Nanobody variants against a Gallaecimonas TIGR02444 family protein

Our target is a TIGR02444 family protein from Gallaecimonas. Its site is almost entirely helical and mixes hydrophobic side chains with charges of both signs.

Target sequence: MSETFWDYCLLVYPQWEKQLLAWQQSHELDLNLYLLAAWLDEEELYLEQATWLALLSESRRIQAQWLAPYRALRHSLKGEVSQERYQELKAMELRLEREAQRQYQALVGRDPSAQDYPQNKAAGPKNLPRLKALYQLP

Starting nanobody: EVQLVESGGGLVQPGRSLTLSCAASGFTFSDAGMGWYRQAPGKQRELVAAITRSNGYRADSVKGRFTISRDNAKNSIYLQMNSLRPEDTALYYCAAWQYRSSDIFRYWGQGTQVTVSS

This is the structural model for those sequences.
Amino acid sequence: MSETFWDYCLLVYPQWEKQLLAWQQSHELDLNLYLLAAWLDEEELYLEQATWLALLSESRRIQAQWLAPYRALRHSLKGEVSQERYQELKAMELRLEREAQRQYQALVGRDPSAQDYPQNKAAGPKNLPRLKALYQLP
Amino acid sequence: EVQLVESGGGLVQPGRSLTLSCAASGFTFSDAGMGWYRQAPGKQRELVAAITRSNGYRADSVKGRFTISRDNAKNSIYLQMNSLRPEDTALYYCAAWQYRSSDIFRYWGQGTQVTVSS
């Protein structure tokens, strides 16, 4: 399941890249959460709003505590280290992105409603529209 | 060093078929997304088809006519193009990418020309 989500991201990202990067810049969108919401909607799984709020909180923590500082360090080392070392820093960043996705999926796994058929959770907007509202995206 | 080498382009009449090939090296083939982009004269480069370890995508404009496939043993992907039309005329590029939320590694081949002309 976690490899399936990563595979989904690889497949859809080139299709949505321009818009997602624009929203990352304008609204600080975590692309991993956007893609997770889209993927869950494809899988017909529903997360409670409280779970999405927990995911946003975790995203802010992960970005502040290790992803953003790591990216800043990598950028500051461009031209300061060999090309080989710089490629190693970039490869580690990719692994950190996969780790963030894995931690988000762990929060998904704690939501018991994620296993319910959507009909039983009442009508209403799916995951992606609700996540977009939390980011105030159009 | 990442290398993507396309082949299989050419001049064909409308309604005919071509198969494009892309041989990849210098990265872990199974961990990357790969695909085909095309760029017609005066147009922006556009994604035509993508493939991952488990799944595939094709643009609406080519659904039913093009099929993307992969051969893990040869580190290669293929684009089977059937029922070719003049609007398919373009320079076709193989691409590979690794997903990141803020910085993507995307690599390009040199391109192979496909010309569909009566």

Numbering runs sequentially along each chain. Nothing here is measured: structures and outcomes alike are computed predictions. At the start, the binder's CDR2 lies against target Asp7, Leu10, Leu11 and Gln15, while CDR3 reaches from target Trp6 and Tyr13 across to Arg71 and Lys90. Each trial edits the running best.

1. D31S/R100G/F105Y ranks about level with the start, which we keep. Binder Arg100 hydrogen-bonds to the backbone of target Lys90. In the variant, Tyr105 supplies that bond and also touches target Ala91 and Leu94, while Gly100's backbone bonds to target Tyr13. Position 31 stays peripheral. The gains and losses may cancel.

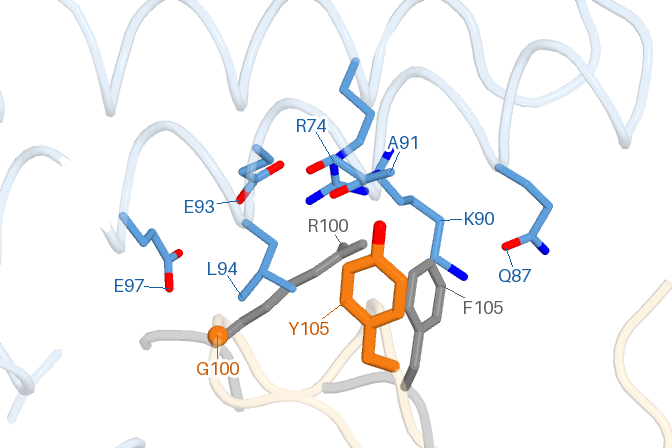
R100G/F105Y near target Lys90, Ala91 and Leu94, with old side chains gray, new ones orange and target residues blue. Dashes in these pictures mark polar contacts in a single prediction; a bond that most other predictions lack is treated as absent in the text.

2. G56I/Y57N/W97V ranks far lower, and the model cannot place the binder reliably. The edits remove two aromatics: Tyr57, which lies on target Leu11 and Gln15, and Trp97, which covers target Pro14 and bonds to Leu10's backbone. Either loss could matter, as could replacing a flexible glycine.

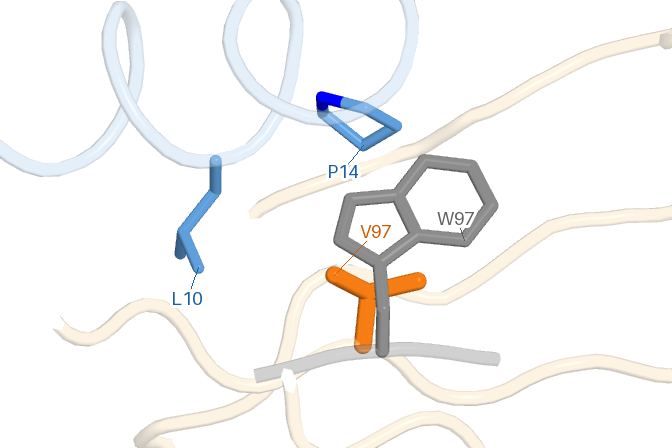
W97V beside target Leu10 and Pro14.

3. G33D/S101F is far less likely to bind, by the model, and yields no dependable structure. Binder Ser101 hydrogen-bonds to target Arg71 and Glu97, which a phenylalanine side chain cannot do, and Asp33 would bring a charge near target Leu10. We cannot separate these effects.

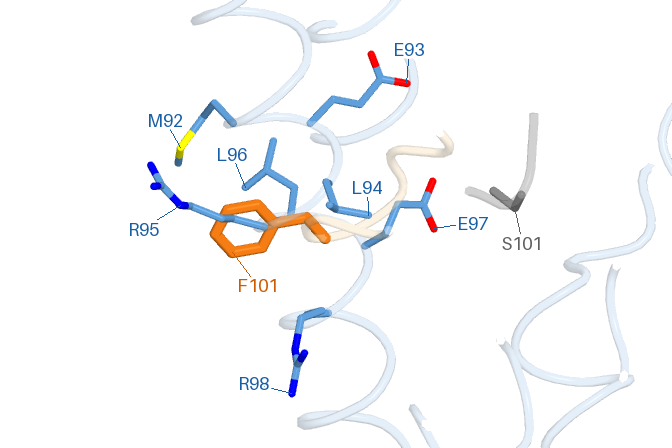
S101F laid onto the earlier pose, near target Glu93, Leu94 and Glu97.

4. Y57L/I104L comes out ahead in the prediction and becomes the running best. Binder Ile104 only grazes target Tyr13 and Glu17, whereas Leu104 rests against target Lys90, whose long side chain offers hydrocarbon surface. Leu57 gives up most of the tyrosine's contact, so position 104 is the likelier contributor, though this trial doesn't isolate it.

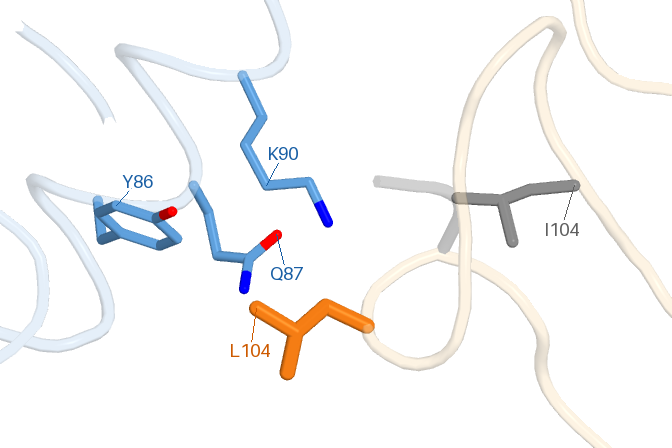
I104L near target Tyr86, Gln87 and Lys90, with the old binder laid onto the new pose.

5. T52V/L104D is predicted to improve binding, and we carry both edits forward. Val52 loses threonine's hydrogen bond to target Asp7 but still fits against Asp7, Leu10 and Leu11, a partly greasy patch that may suit valine. Asp104 stays on target Lys90 and adds a salt bridge to Lys78. Binder Arg53 also pairs with target Asp7.

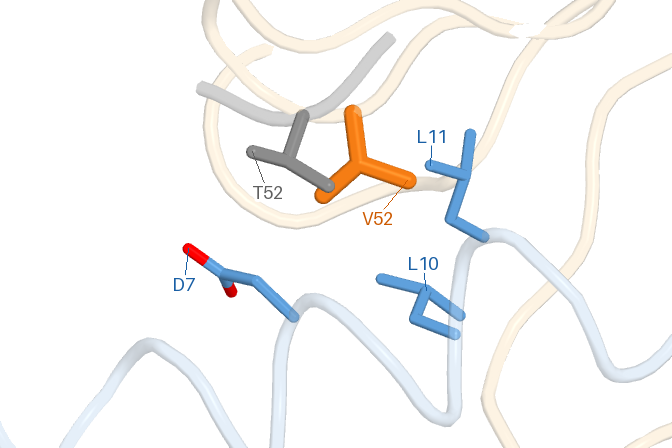
T52V against target Asp7, Leu10 and Leu11.

6. V52T/R100I underperforms in silico. In the running best, binder Arg100 bonds to target Gln24 and pairs with Glu97; isoleucine trades these for contacts with target Cys9 and Tyr13. Thr52 packs much as valine does, but the salt bridges to target Asp7 and Lys78 disappear. Glycine is tolerated at position 100 in trial 1, so losing arginine need not be the cause.

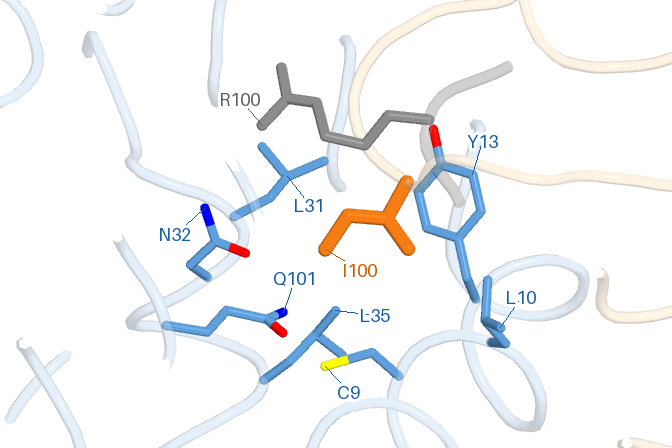
R100I among target Cys9, Tyr13 and Leu31.

7. G33D/D104Y/F105V comes out far behind in the prediction, with no trustworthy placement. Tyr104 removes the charge that pairs with target Lys78, and Val105 offers target Lys90 less surface than phenylalanine. Binder Asp33 also appears in trial 3, which makes it a suspect too.

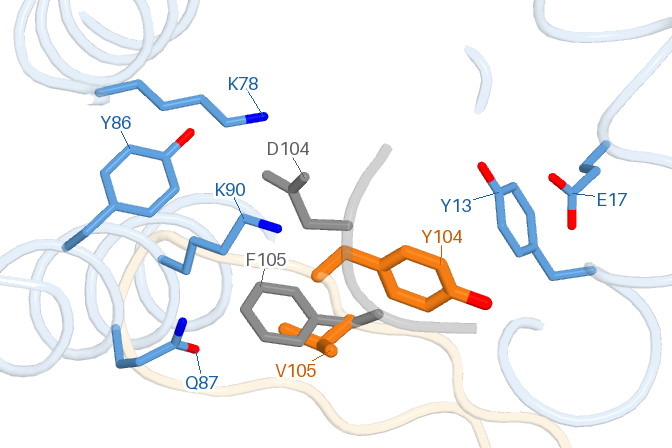
D104Y/F105V laid onto the earlier pose, near target Lys78 and Lys90.

8. L57I/Y99P is predicted to impair binding severely. Binder Tyr99 sits among target Trp6, Cys9, Tyr13 and Leu35 and hydrogen-bonds to Asn32. Proline retains some packing but reaches neither Leu35 nor Asn32, probably leaving this pocket underfilled. Ile57, meanwhile, loses leucine's contact with target Leu11 and Gln15.

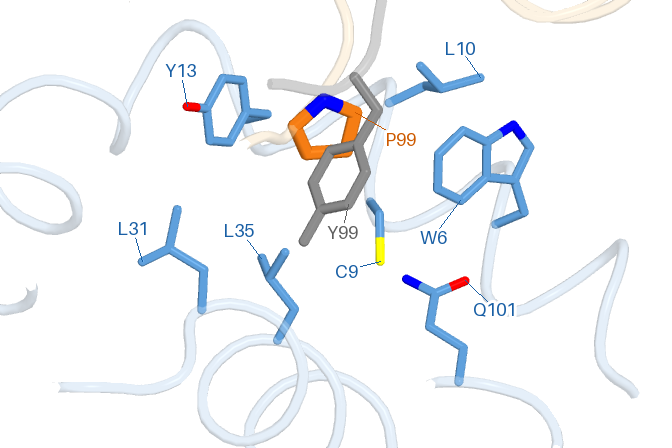
Y99P among target Trp6, Cys9, Tyr13 and Leu35.

9. G56L/Y99F/S101R ranks lower. Without a hydroxyl, Phe99 cannot bond to target Asn32, and it also loses Tyr13 and Leu35. Ser101 makes little contact in this running best; arginine reaches target Tyr13 and Leu21 but puts positive charge near Arg71, a possible penalty. Binder position 56 remains marginal.

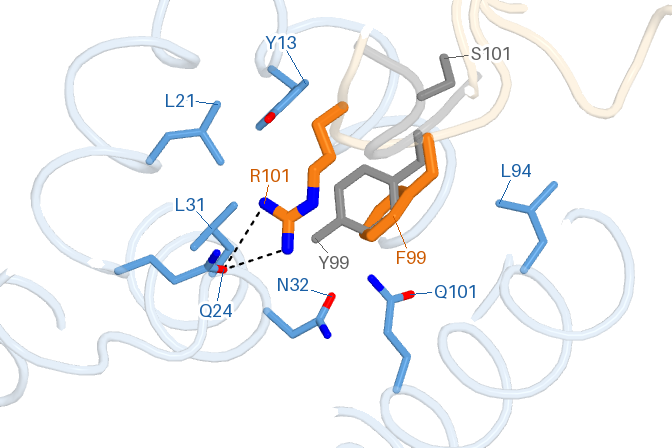
Y99F/S101R near target Tyr13, Leu21 and Asn32.

10. L57Y/D104L/F105W outperforms the running best in silico and takes its place. Where Phe105 touches only target Lys90, the broader Trp105 spreads across Arg74, Lys90, Glu93 and Leu94. Leu104 gives up the salt bridge to target Lys78 and settles on Tyr13, Pro14 and Glu17, while Tyr57 covers target Leu11 and Gln15 as leucine does. The added packing plausibly outweighs the lost charge pairing, but no single edit earns the credit.

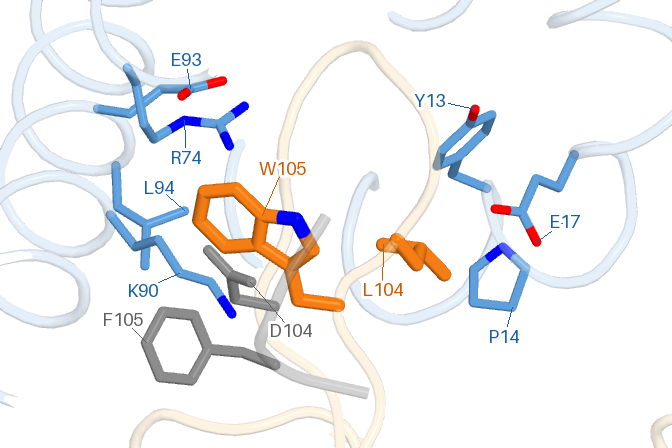
D104L/F105W near target Tyr13, Pro14, Arg74 and Lys90, with the old binder laid onto the new pose.

11. G56M/Y57Q/R106M is less likely to bind, by the model. Met106 forfeits arginine's salt bridge to target Glu17 and finds no lasting partner. Gln57 keeps target Leu11 and hydrogen-bonds to Gln15, while Met56 merely brushes Leu11. The missing charge, the missing ring or both may be responsible.

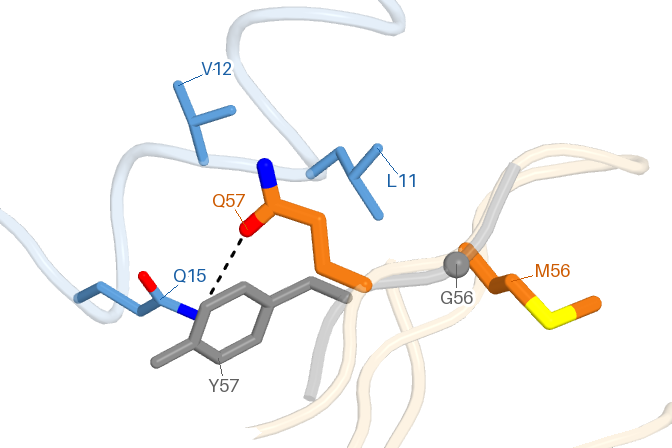
G56M/Y57Q beside target Leu11 and Gln15.

12. V52I/Y57V comes out behind in the prediction. Ile52 keeps target Asp7 and Leu10 but loses Leu11. Val57, much shorter than tyrosine, hardly reaches target Leu11 and leaves Gln15. Both edits uncover the same leucine, suggesting that shape matters here as well as hydrophobicity.

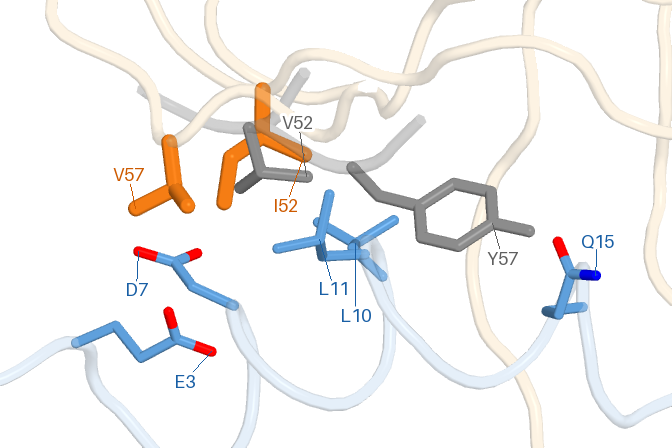
V52I/Y57V near target Asp7, Leu10, Leu11 and Gln15.

13. R53K/L104Y ranks far lower, and the binder shifts. Lys53 preserves the salt bridge to target Asp7 but approaches the like charge of target Arg98. Tyr104 loses leucine's seat on target Tyr13, Pro14 and Glu17, perhaps because its ring is too bulky there.

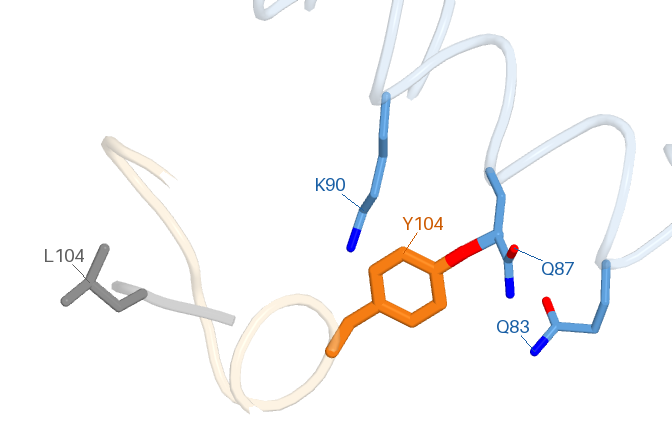
L104Y near target Gln83, Gln87 and Lys90, with the old binder laid onto the new pose.

14. Y99F/S102K underperforms in silico by a wide margin. Phe99 again loses the bond to target Asn32, now packing only against Trp6 and Gln101. Lys102 drops serine's backbone bond to target Tyr13, and neighboring binder Ser101 lets go of target Gln24 and Arg71. The disturbance seems to spread along the loop.

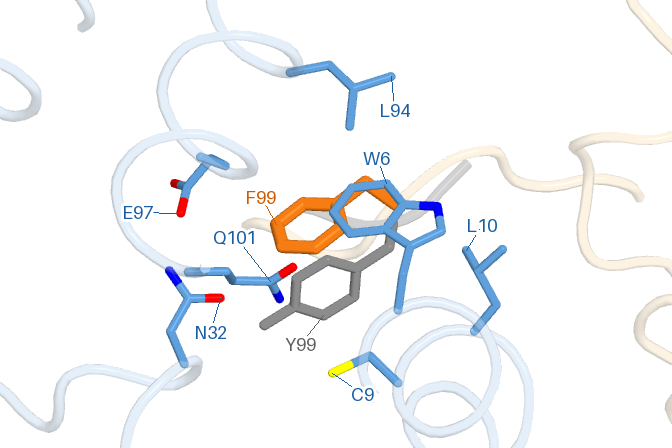
Y99F near target Trp6, Asn32 and Gln101.

15. A32T/Y57H/S102T is predicted to impair binding, and the pose moves. His57 keeps target Leu11 but not Gln15, and Thr102 loses the backbone bond to target Tyr13, possibly because its branched side chain reshapes the loop. Thr32, like alanine, only skims target Leu10.

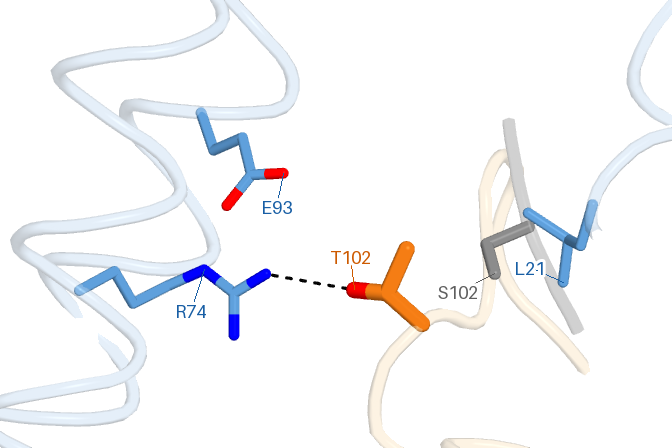
S102T near target Leu21, Arg74 and Glu93, with the old binder laid onto the new pose.

16. N55G/W105Y is far less likely to bind, by the model. Gly55 loses asparagine's hydrogen bond to target Glu3. Tyr105 keeps target Arg74 and Lys90, even bonding to Arg74, but no longer covers Glu93 and Leu94. The new bond apparently cannot offset the combined losses.

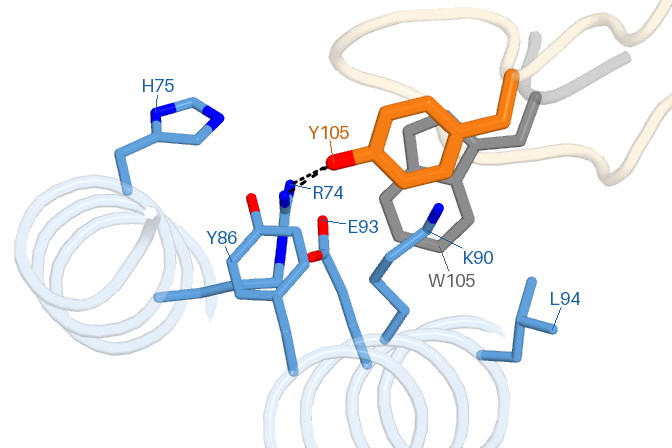
W105Y among target Arg74, Lys90, Glu93 and Leu94.

The overall best is the design from trial 10. It differs from the start by T52V/I104L/F105W, ranks far higher, and has a confidently predicted interface.

Final sequence: EVQLVESGGGLVQPGRSLTLSCAASGFTFSDAGMGWYRQAPGKQRELVAAIVRSNGYRADSVKGRFTISRDNAKNSIYLQMNSLRPEDTALYYCAAWQYRSSDLWRYWGQGTQVTVSS

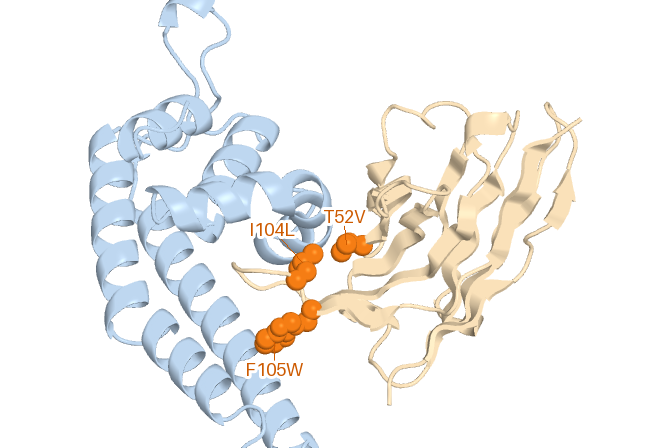
The whole final complex, target pale blue and binder pale orange, with side chains that differ from the start as orange spheres.

So what does this target want? The predictions favor a CDR3 that combines broad packing with small polar residues. Binder Tyr99 fills the pocket by target Trp6 and bonds to Asn32, Trp105 spans target Arg74, Lys90 and Leu94, and Leu104 and Trp97 meet target Pro14. Binder Ser101 and Ser102 supply hydrogen bonds, and Arg106 pairs with target Glu17. In CDR2, they favor compact Val52 and aromatic Tyr57 over target Leu11, with Arg53 facing target Asp7 and Asn55 facing target Glu3.

They disfavor replacing binder Tyr99 or Trp97, enlarging either serine, shrinking Trp105, and placing aspartate at 33 or tyrosine at 104. Because every trial combines edits, each of these preferences remains an inference.